Nanobody mutations against NADH dehydrogenase [ubiquinone] 1 alpha subcomplex subunit 2

Target sequence: MAGIRALGAGLKELRIHMCQKSPSSQGARDFMESFYVPLKQRNPELPILVRECSEIEPRLWARYGYGAETSVPLSNMNKESIMQKINEFASGPRMR

Starting nanobody sequence: QVQLVESGGGLVQAGDSLRLSCAASGRTLSIFGRGWFRQALGKEREFVAVIDGFRGKTYYTDSVKGRFTISRDNAKNTVYLQMNSLKPEDTAVYYCARRLTIGGYDYDDPDEYGYWGQGTQVTVSS

Predicted complex (target, then binder):
């Protein structure tokens, strides 16, 4: 499956929100345990911002500049699928 | 569920050292930072120190710089506060808490922390 890679200069920021407890955030928590560190090591200048909130559905945002952003829910998505979604977002901005 | 438990407090004399421990139980993601706050009787809780979970960078309030050292043992999921050259002004209940963000800059804001421990008393007599 898609591995950890350099994500390219077009991607300016990733944001991940997740819940510590909920089953719907289990994949996001697994992603943080397994993939956050190697992804950040391959992309040291890319901000990858994470926020834990109570009672929320997990979500990923990507920012590209000039107000361009996209997001996708991560609910019930496993860690490999989350990494794949990040790789998809890194290929360029999407329609809002 | 994450639980943080402080230990190592006690009664000491000015000039002595103490080492506080903050052990985490449950699934705490070690990449989140962990820090110490303290609250003296009749005062508001104040930031003492924090260590970043990913890069291990440390920040301290000015009154403890050079005397206190925060460190981390990832294998034991434990953060330590080594307190040297203790002063009566360091007397307080010391609380451990985990940051709720990665990439934030408000490292001294208690609202950016959660999973607060119950606290451990440090008393420094002259």
């Amino acid at each position: 499956m898609a591995g950890i890679r350099a994500l390219g200069a077009g991607l300016k920021e990733l944001r991940i929100h997740m819940c510590q407890k909920s089953p719907s955030s289990q994949g996001a928590r697994d992603f943080m345990e397994s993939f956050y560190v190697p992804l950040k090591q391959r992309n040291p200048e890319l901000p990858i911002l994470v926020r834990e909130c109570s009672e929320i559905e997990p979500r990923l945002w990507a920012r590209y500049g000039y107000g361009a952003e996209t997001s996708v829910p991560l609910s019930n998505m496993n860690k490999e699928s989350i990494m794949q979604k990040i790789n998809e977002f890194a290929s360029g901005p999407r329609m809002r | 569920q994450v639980q943080l438990v402080e230990s190592g407090g006690g009664l000491v004399q000015a000039g002595d050292s103490l080492r506080l421990s903050c052990a985490a139980s449950g699934r705490t993601l070690s990449i989140f930072g962990r820090g110490w706050f303290r609250q003296a009787l009749g005062k508001e809780r104040e930031f003492v120190a924090v260590i970043d979970g990913f890069r291990g960078k440390t920040y301290y309030t000015d009154s403890v710089k050079g005397r206190f050292t925060i460190s981390r043992d990832n294998a034991k999921n434990t953060v330590y506060l080594q307190m040297n050259s203790l002063k009566p002004e360091d007397t307080a209940v010391y609380y451990c808490a985990r940051r709720l963000t990665i990439g934030g800059y408000d490292y001294d804001d208690p609202d950016e922390y959660g999973y607060w421990g119950q606290g451990t008393q440090v008393t420094v007599s002259s």

The site on this complex I subunit combined a helical face, including Asp30, Glu33, Tyr36 and Lys40, with a strand carrying Val50, Arg51 and Glu52. The starting nanobody met the helical face through CDR1 and CDR2, and paired its CDR3 backbone with the strand. Residues are numbered sequentially along each chain, without an antibody numbering scheme. All structures and binding outcomes here were computed, and none came from an assay.

Candidate 1. Benchmarked against the starting design, the Leu29Ile, Phe54Leu variant ranked about equally for predicted binding. In CDR1, Ile29 extended the leucine's contact with target Glu33 to Arg29 and Met32. In CDR2, the smaller Leu54 kept target Tyr36 but lost Val37 and Lys40. Gain and loss may have cancelled, and the starting design remained the running best.

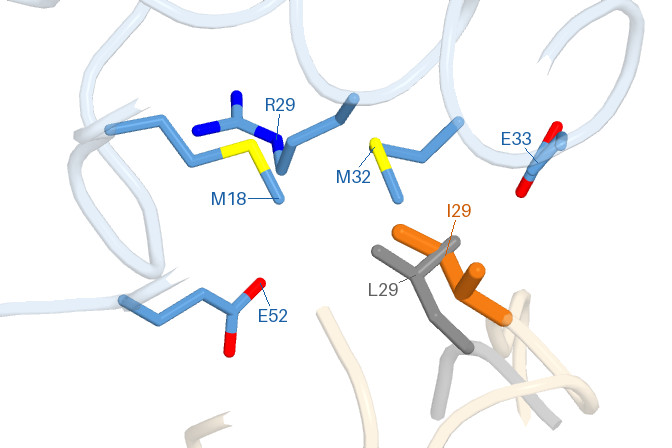
Leu29Ile near target Arg29, Met32 and Glu33, with the old side chain gray, the new one orange and target residues blue. Dashes in these pictures mark polar contacts in a single prediction; some don't hold up in repeat predictions, and the text doesn't count them.

Candidate 2. Arg55Lys and Leu100Arg were evaluated. This binder was predicted to bind more strongly than the running best. In CDR2, Arg55 had sat near target Lys40, whereas Lys55 made no lasting contact, possibly easing repulsion. In CDR3, Arg100 kept the backbone pairing with target Glu52 and added a hydrogen bond to that residue's backbone, despite lying against the like-charged Arg51. Binder Phe32 gained contact with Glu52 while Tyr115 lost it. Both mutations were carried forward, their contributions unresolved.

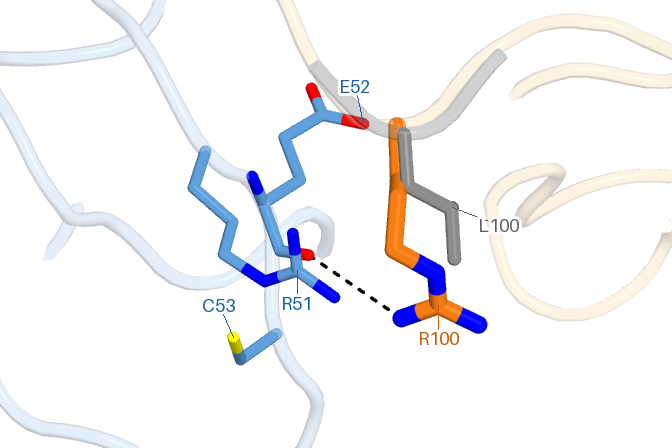
Leu100Arg beside target Arg51, Glu52 and Cys53.

Candidate 3. The binder was changed by Arg98Phe and Ile102Gly, both in CDR3. What followed for predicted binding was severe impairment. Arg98 had formed a salt bridge with target Glu52, and Ile102 had rested against Tyr36 and Val50 while pairing with the Val50 backbone. The variant could not be placed reliably on the target. Losing a charge pair and a hydrophobic anchor together was a plausible cause.

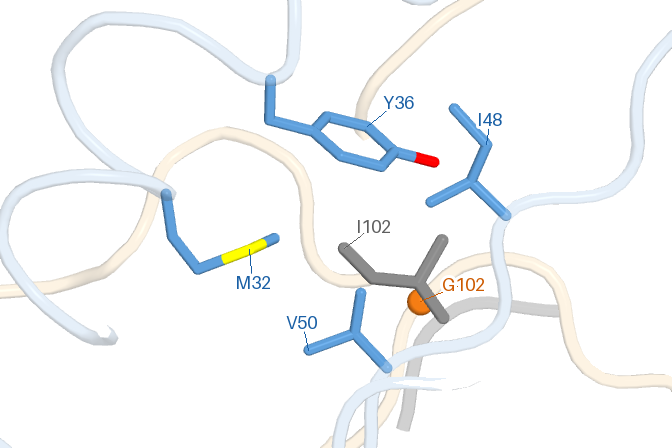
Ile102Gly among target Met32, Tyr36, Ile48 and Val50.

Candidate 4. Against the running best, the Arg27His, Tyr115Thr variant ranked lower for predicted binding. Arg27 in CDR1 had formed salt bridges with target Asp30 and Glu33, which the shorter, mostly neutral histidine did not replace. In CDR3, Thr115 gave up the tyrosine's contact with target Gln20. Binder Arg100 also lost its extra hydrogen bond to Glu52. Any of these losses could have contributed.

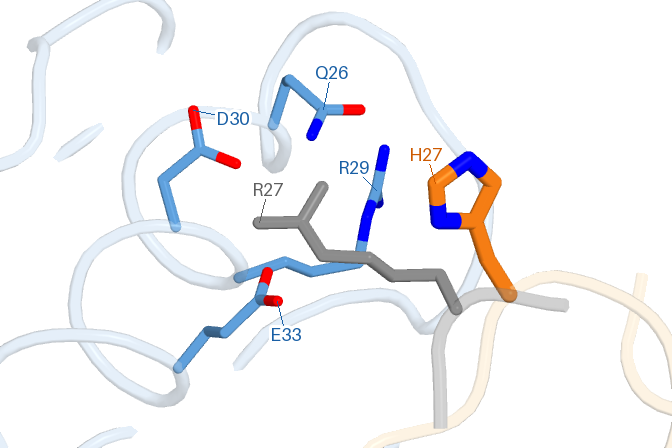
Arg27His near target Arg29, Asp30 and Glu33.

Candidate 5. Phe54Tyr and Thr101Val were evaluated, and modelled binding was stronger than for the running best. Tyr54 still lay against target Val37 and Lys40, though no longer Gln41. In CDR3, Val101 touched target Arg51 as threonine had, and a methyl in place of a hydroxyl may have suited the aliphatic part of that side chain. Binder Arg100 lost its packing with Arg51 and its extra hydrogen bond to Glu52, so the contacts did not explain the gain. Both mutations entered the running best.

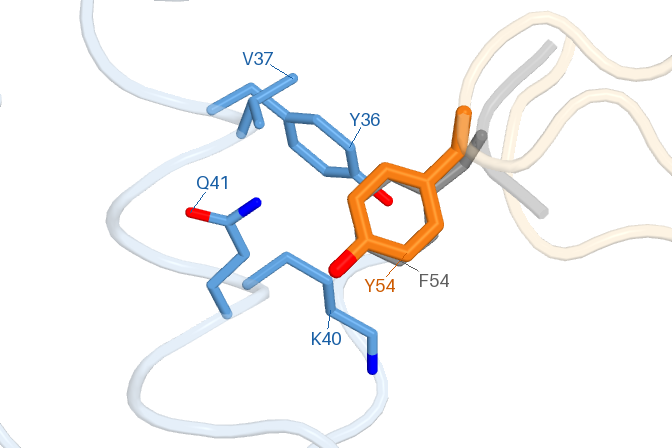
Phe54Tyr beside target Tyr36, Val37, Lys40 and Gln41.

Candidate 6. The binder was changed by Tyr54Phe and Arg100Asp, which greatly impaired predicted binding. Phe54 added contacts with target Tyr36 and Gln41. Asp100 kept the backbone pairing with target Glu52 and turned the like-charge encounter with Arg51 into a salt bridge. Both looked favorable locally, although binder Arg27 and Leu29 lost contact with target Arg29. The contacts gave no clear reason for so large a drop.

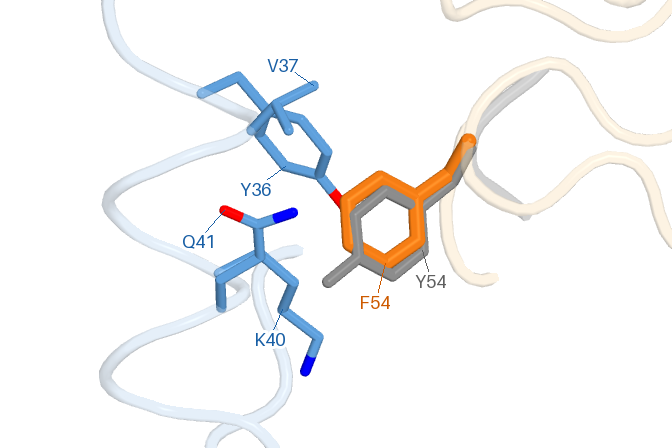
Tyr54Phe beside target Tyr36, Val37, Lys40 and Gln41.

Candidate 7. Benchmarked against the running best, the Arg27Pro, Val101Pro variant ranked far lower for predicted binding. No dependable bound arrangement emerged. Proline at 27 could not supply the salt bridges to target Asp30 and Glu33. Val101 had touched target Arg51 from between the two binder residues that paired with the strand, so a proline there may have distorted that pairing.

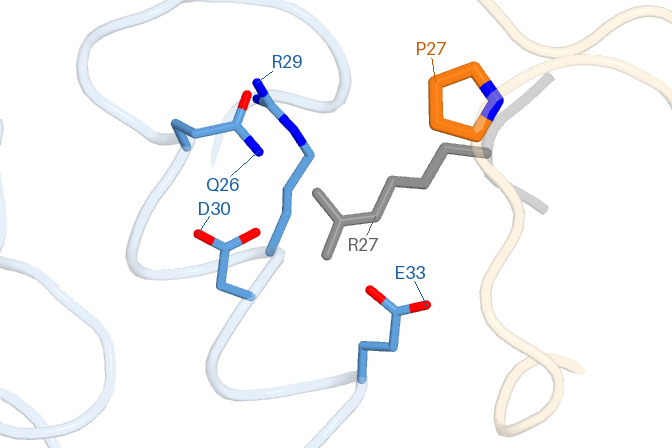
Arg27Pro, laid onto the earlier design's pose, near target Arg29, Asp30 and Glu33.

Candidate 8. Ile31Thr and Val101Thr were evaluated. This binder was expected to bind more weakly than the running best. In CDR1, Ile31 had touched target Met32 and Tyr36, while Thr31 reached only Tyr36. Thr101 retained the contact with target Arg51. Each mutation placed a hydroxyl in a formerly nonpolar side chain, which may have made burial less favorable.

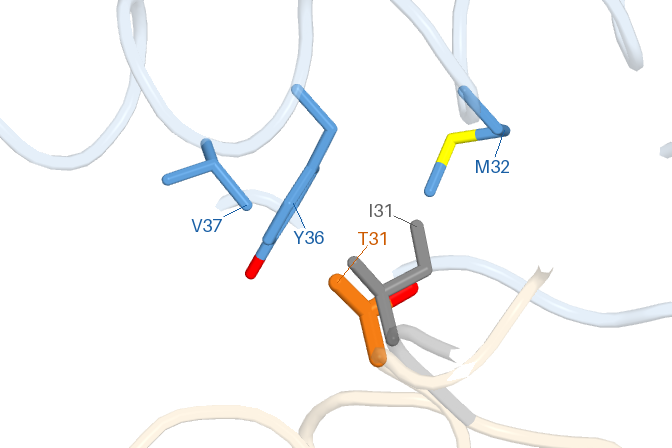
Ile31Thr near target Met32, Tyr36 and Val37.

Candidate 9. The binder was changed by Tyr54Phe and Arg100Met. The predicted result was a large impairment of binding. Phe54 kept target Val37 and Lys40 and added Gln41. Met100 preserved the backbone pairing with target Glu52 and removed the positive charge near Arg51. Again the contacts did not account for the loss. As in candidate 6, it could have come from removing the tyrosine hydroxyl, the arginine or both.

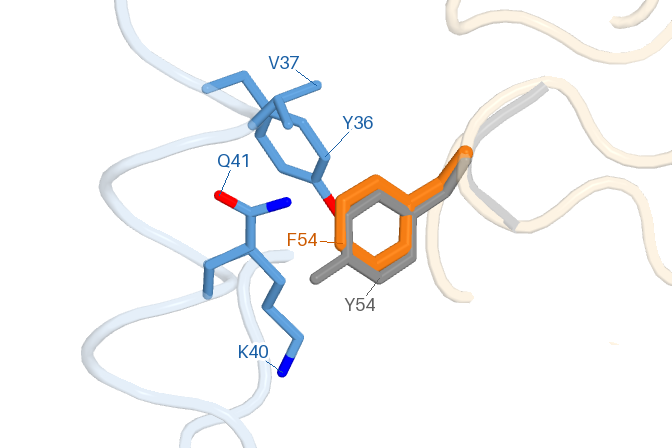
Tyr54Phe with target Tyr36, Val37, Lys40 and Gln41.

Candidate 10. Compared with the running best, the Arg27Leu, Gly103Pro variant ranked far lower for predicted binding. Leu27 lost the salt bridges with target Asp30 and Glu33 and only grazed Gln20 and Lys21. In CDR3, Pro103 made fuller contact with target Leu49 than glycine had, and binder Leu29 gained target Met32. These additions apparently could not offset the missing charge pairs, or proline itself strained the loop.

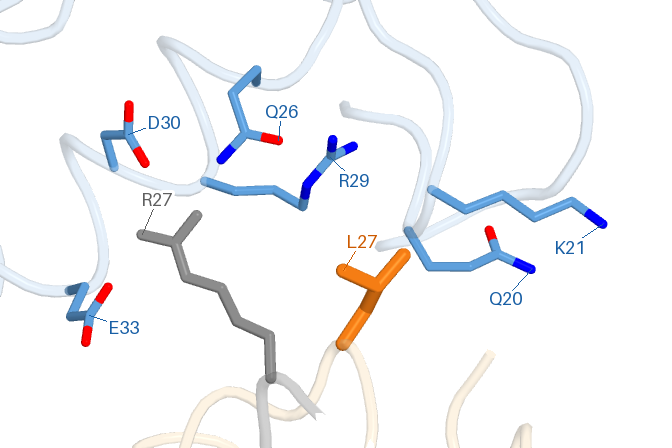
Arg27Leu with target Gln20, Lys21, Asp30 and Glu33.

Candidate 11. Arg100Tyr and Tyr115Trp were evaluated, and computed binding was much weaker than for the running best. Tyr100 lay against target Arg51, hydrogen-bonded to it and kept the backbone pairing with Glu52. Trp115 touched target Gln20 as tyrosine had. No lost contact explained the outcome. With Tyr54 intact this time, the repeated drops suggested that Arg100 mattered, though the bulkier tryptophan could also have been responsible.

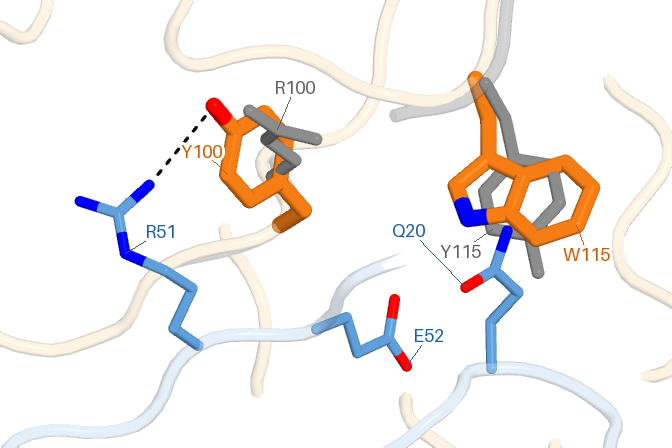
Arg100Tyr and Tyr115Trp with target Gln20, Arg51 and Glu52.

Candidate 12. The binder was changed by Ile31Val and Gly103Trp. What followed was a steep fall in predicted binding. Val31 kept target Tyr36 but lost Met32, and binder Leu29 lost target Arg29. Where glycine had only brushed target Leu49, Trp103 pressed against Lys40, Pro47 and Leu49. The large ring may have shifted the binder, or the loop may have needed glycine's flexibility.

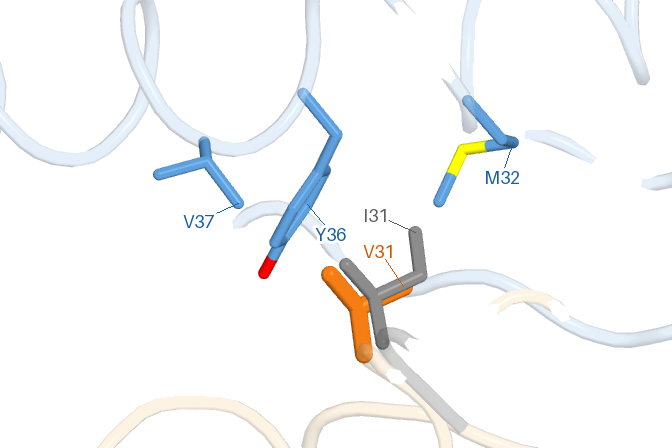
Ile31Val near target Met32, Tyr36 and Val37.

Candidate 13. Benchmarked against the running best, the Phe32Met, Tyr54Met variant ranked lower for predicted binding. The Phe32 ring in CDR1 had lain against target Met18, Val50 and Glu52, whereas methionine made only a faint contact with Glu52. Met54 kept target Val37 and Lys40 and added Tyr36. Binder Leu29 gained target Met32, but it and Arg27 lost packing with target Arg29. Poorer filling of the hydrophobic patch at Met18 and Val50 was a likely contributor.

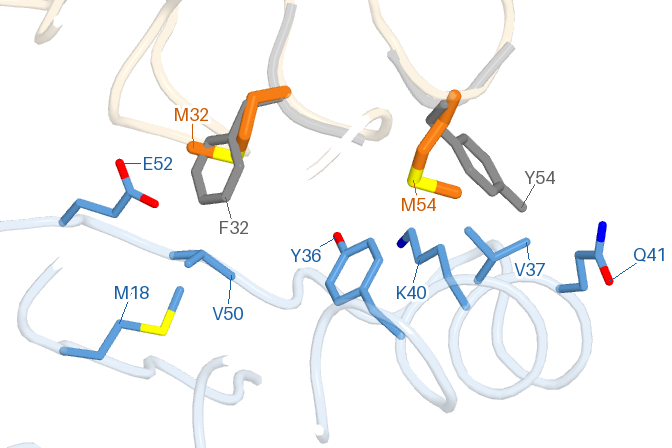
Tyr54Met and Phe32Met with target Met18, Tyr36, Val37, Lys40, Val50 and Glu52.

Candidate 14. Arg98Asn and Tyr115Leu were evaluated. This binder was predicted to bind far more weakly than the running best. The short, neutral Asn98 lost the salt bridge with target Glu52, and Leu115 no longer reached target Gln20. Binder Phe32 also lost Glu52, and Arg27 its packing with target Arg29. Leaving Glu52 without its charged partner probably accounted for part of the drop.

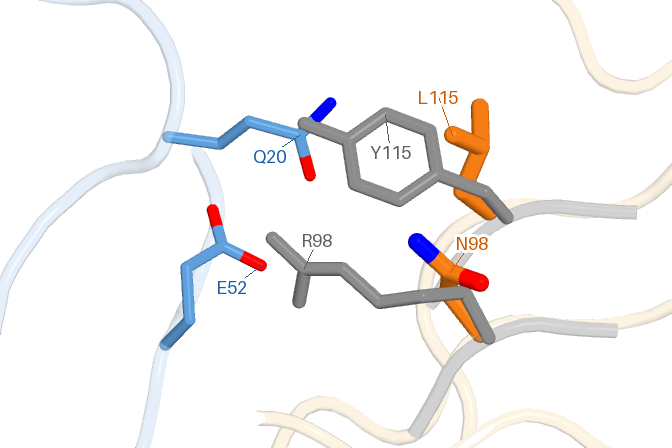
Tyr115Leu and Arg98Asn with target Gln20 and Glu52.

Candidate 15. The binder was changed by Phe32His and Tyr54Ser, and predicted binding was severely impaired. Its position on the target became uncertain, so new contacts could not be assigned. Histidine brought polarity to the ring that had covered target Met18 and Val50, while serine offered little of the surface that tyrosine had laid against Val37 and Lys40. Both patches were probably weakened.

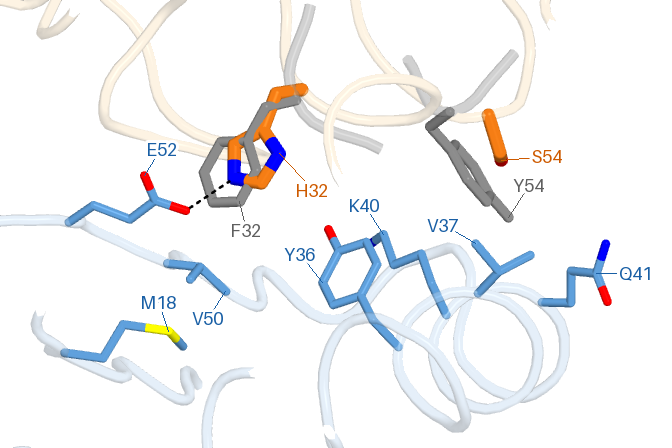
Phe32His and Tyr54Ser with target Met18, Val37, Lys40, Val50 and Glu52.

Candidate 16. Against the running best, the Tyr54His, Arg98Thr variant ranked far lower for predicted binding. His54 kept target Val37 but exchanged Lys40 for Tyr36. Thr98 made no persistent contact, and binder Arg27 lost packing with target Arg29. The salt bridge to target Glu52 was again missing, and every candidate lacking Arg98 had fallen sharply, although each carried a second mutation.

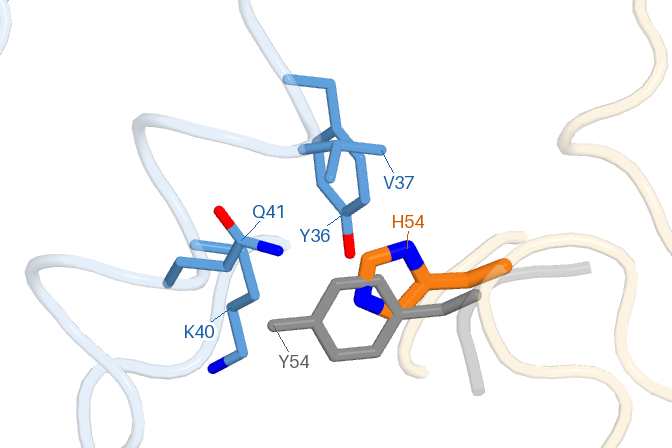
Tyr54His beside target Tyr36, Val37, Lys40 and Gln41.

Candidate 17. Ile31Val and Gly104Ser were evaluated. This binder was predicted to bind more strongly than the running best. Here Val31 retained both target Met32 and Tyr36, and binder Tyr54 gained target Gln41. Position 104 in CDR3 had no stable target contact before or after, so any effect of serine was presumably through loop shape. Both mutations were kept. The tolerance of Val31 pointed to Trp103 as the likelier problem in candidate 12.

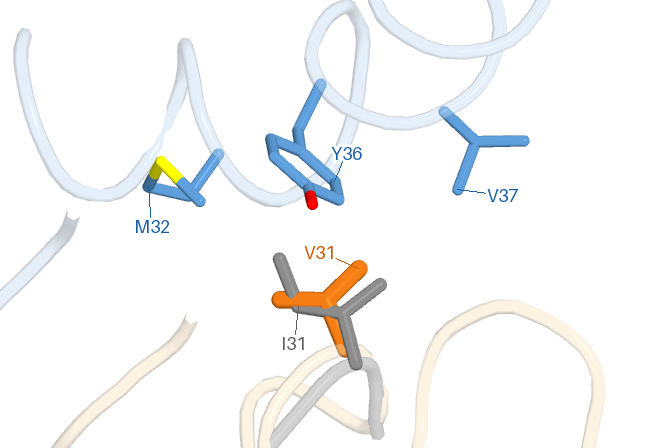
Ile31Val with target Met32, Tyr36 and Val37.

Candidate 17 was the best design overall, with far stronger predicted binding than the start and a confidently modelled interface. It carried Ile31Val, Phe54Tyr, Arg55Lys, Leu100Arg, Thr101Val and Gly104Ser. In its final model, Tyr54 also touched target Tyr36 and hydrogen-bonded to the Gln41 backbone.

Final sequence: QVQLVESGGGLVQAGDSLRLSCAASGRTLSVFGRGWFRQALGKEREFVAVIDGYKGKTYYTDSVKGRFTISRDNAKNTVYLQMNSLKPEDTAVYYCARRRVIGSYDYDDPDEYGYWGQGTQVTVSS

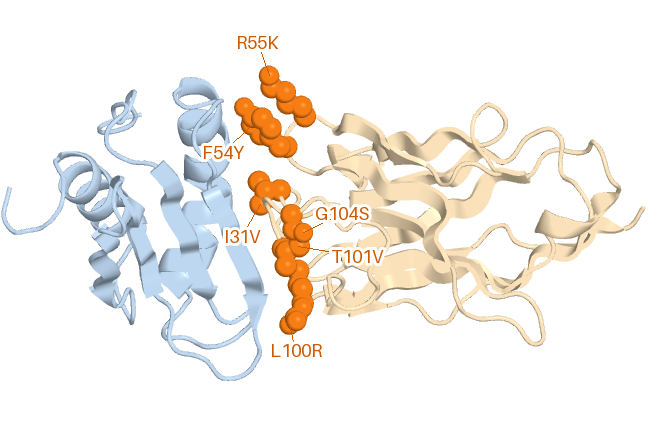
The final complex, with the target pale blue, the binder pale orange and side chains differing from the start as orange spheres.

Because mutations came in pairs, single-position preferences remained inferences. The predictions favored arginine at binder position 27 for target Asp30 and Glu33, and at 98 for Glu52. They favored a CDR3 backbone paired with the target strand through positions 100 and 102, with arginine at 100 despite neighboring target Arg51, and valine at 101. On the nonpolar surfaces they favored valine or isoleucine at 31 for target Met32 and Tyr36, phenylalanine at 32 for Met18 and Val50, and isoleucine at 102 for Tyr36 and Val50. Binder tyrosines suited position 54, along target Tyr36, Val37, Lys40 and Gln41, and position 115, beside Gln20.

The predictions disfavored replacing the arginines at 27, 98 and 100, making the hydrophobic anchors polar, placing proline at 101, or exchanging Gly103 for proline or tryptophan. Added contacts alone, even a new salt bridge, were an unreliable guide to better predicted binding.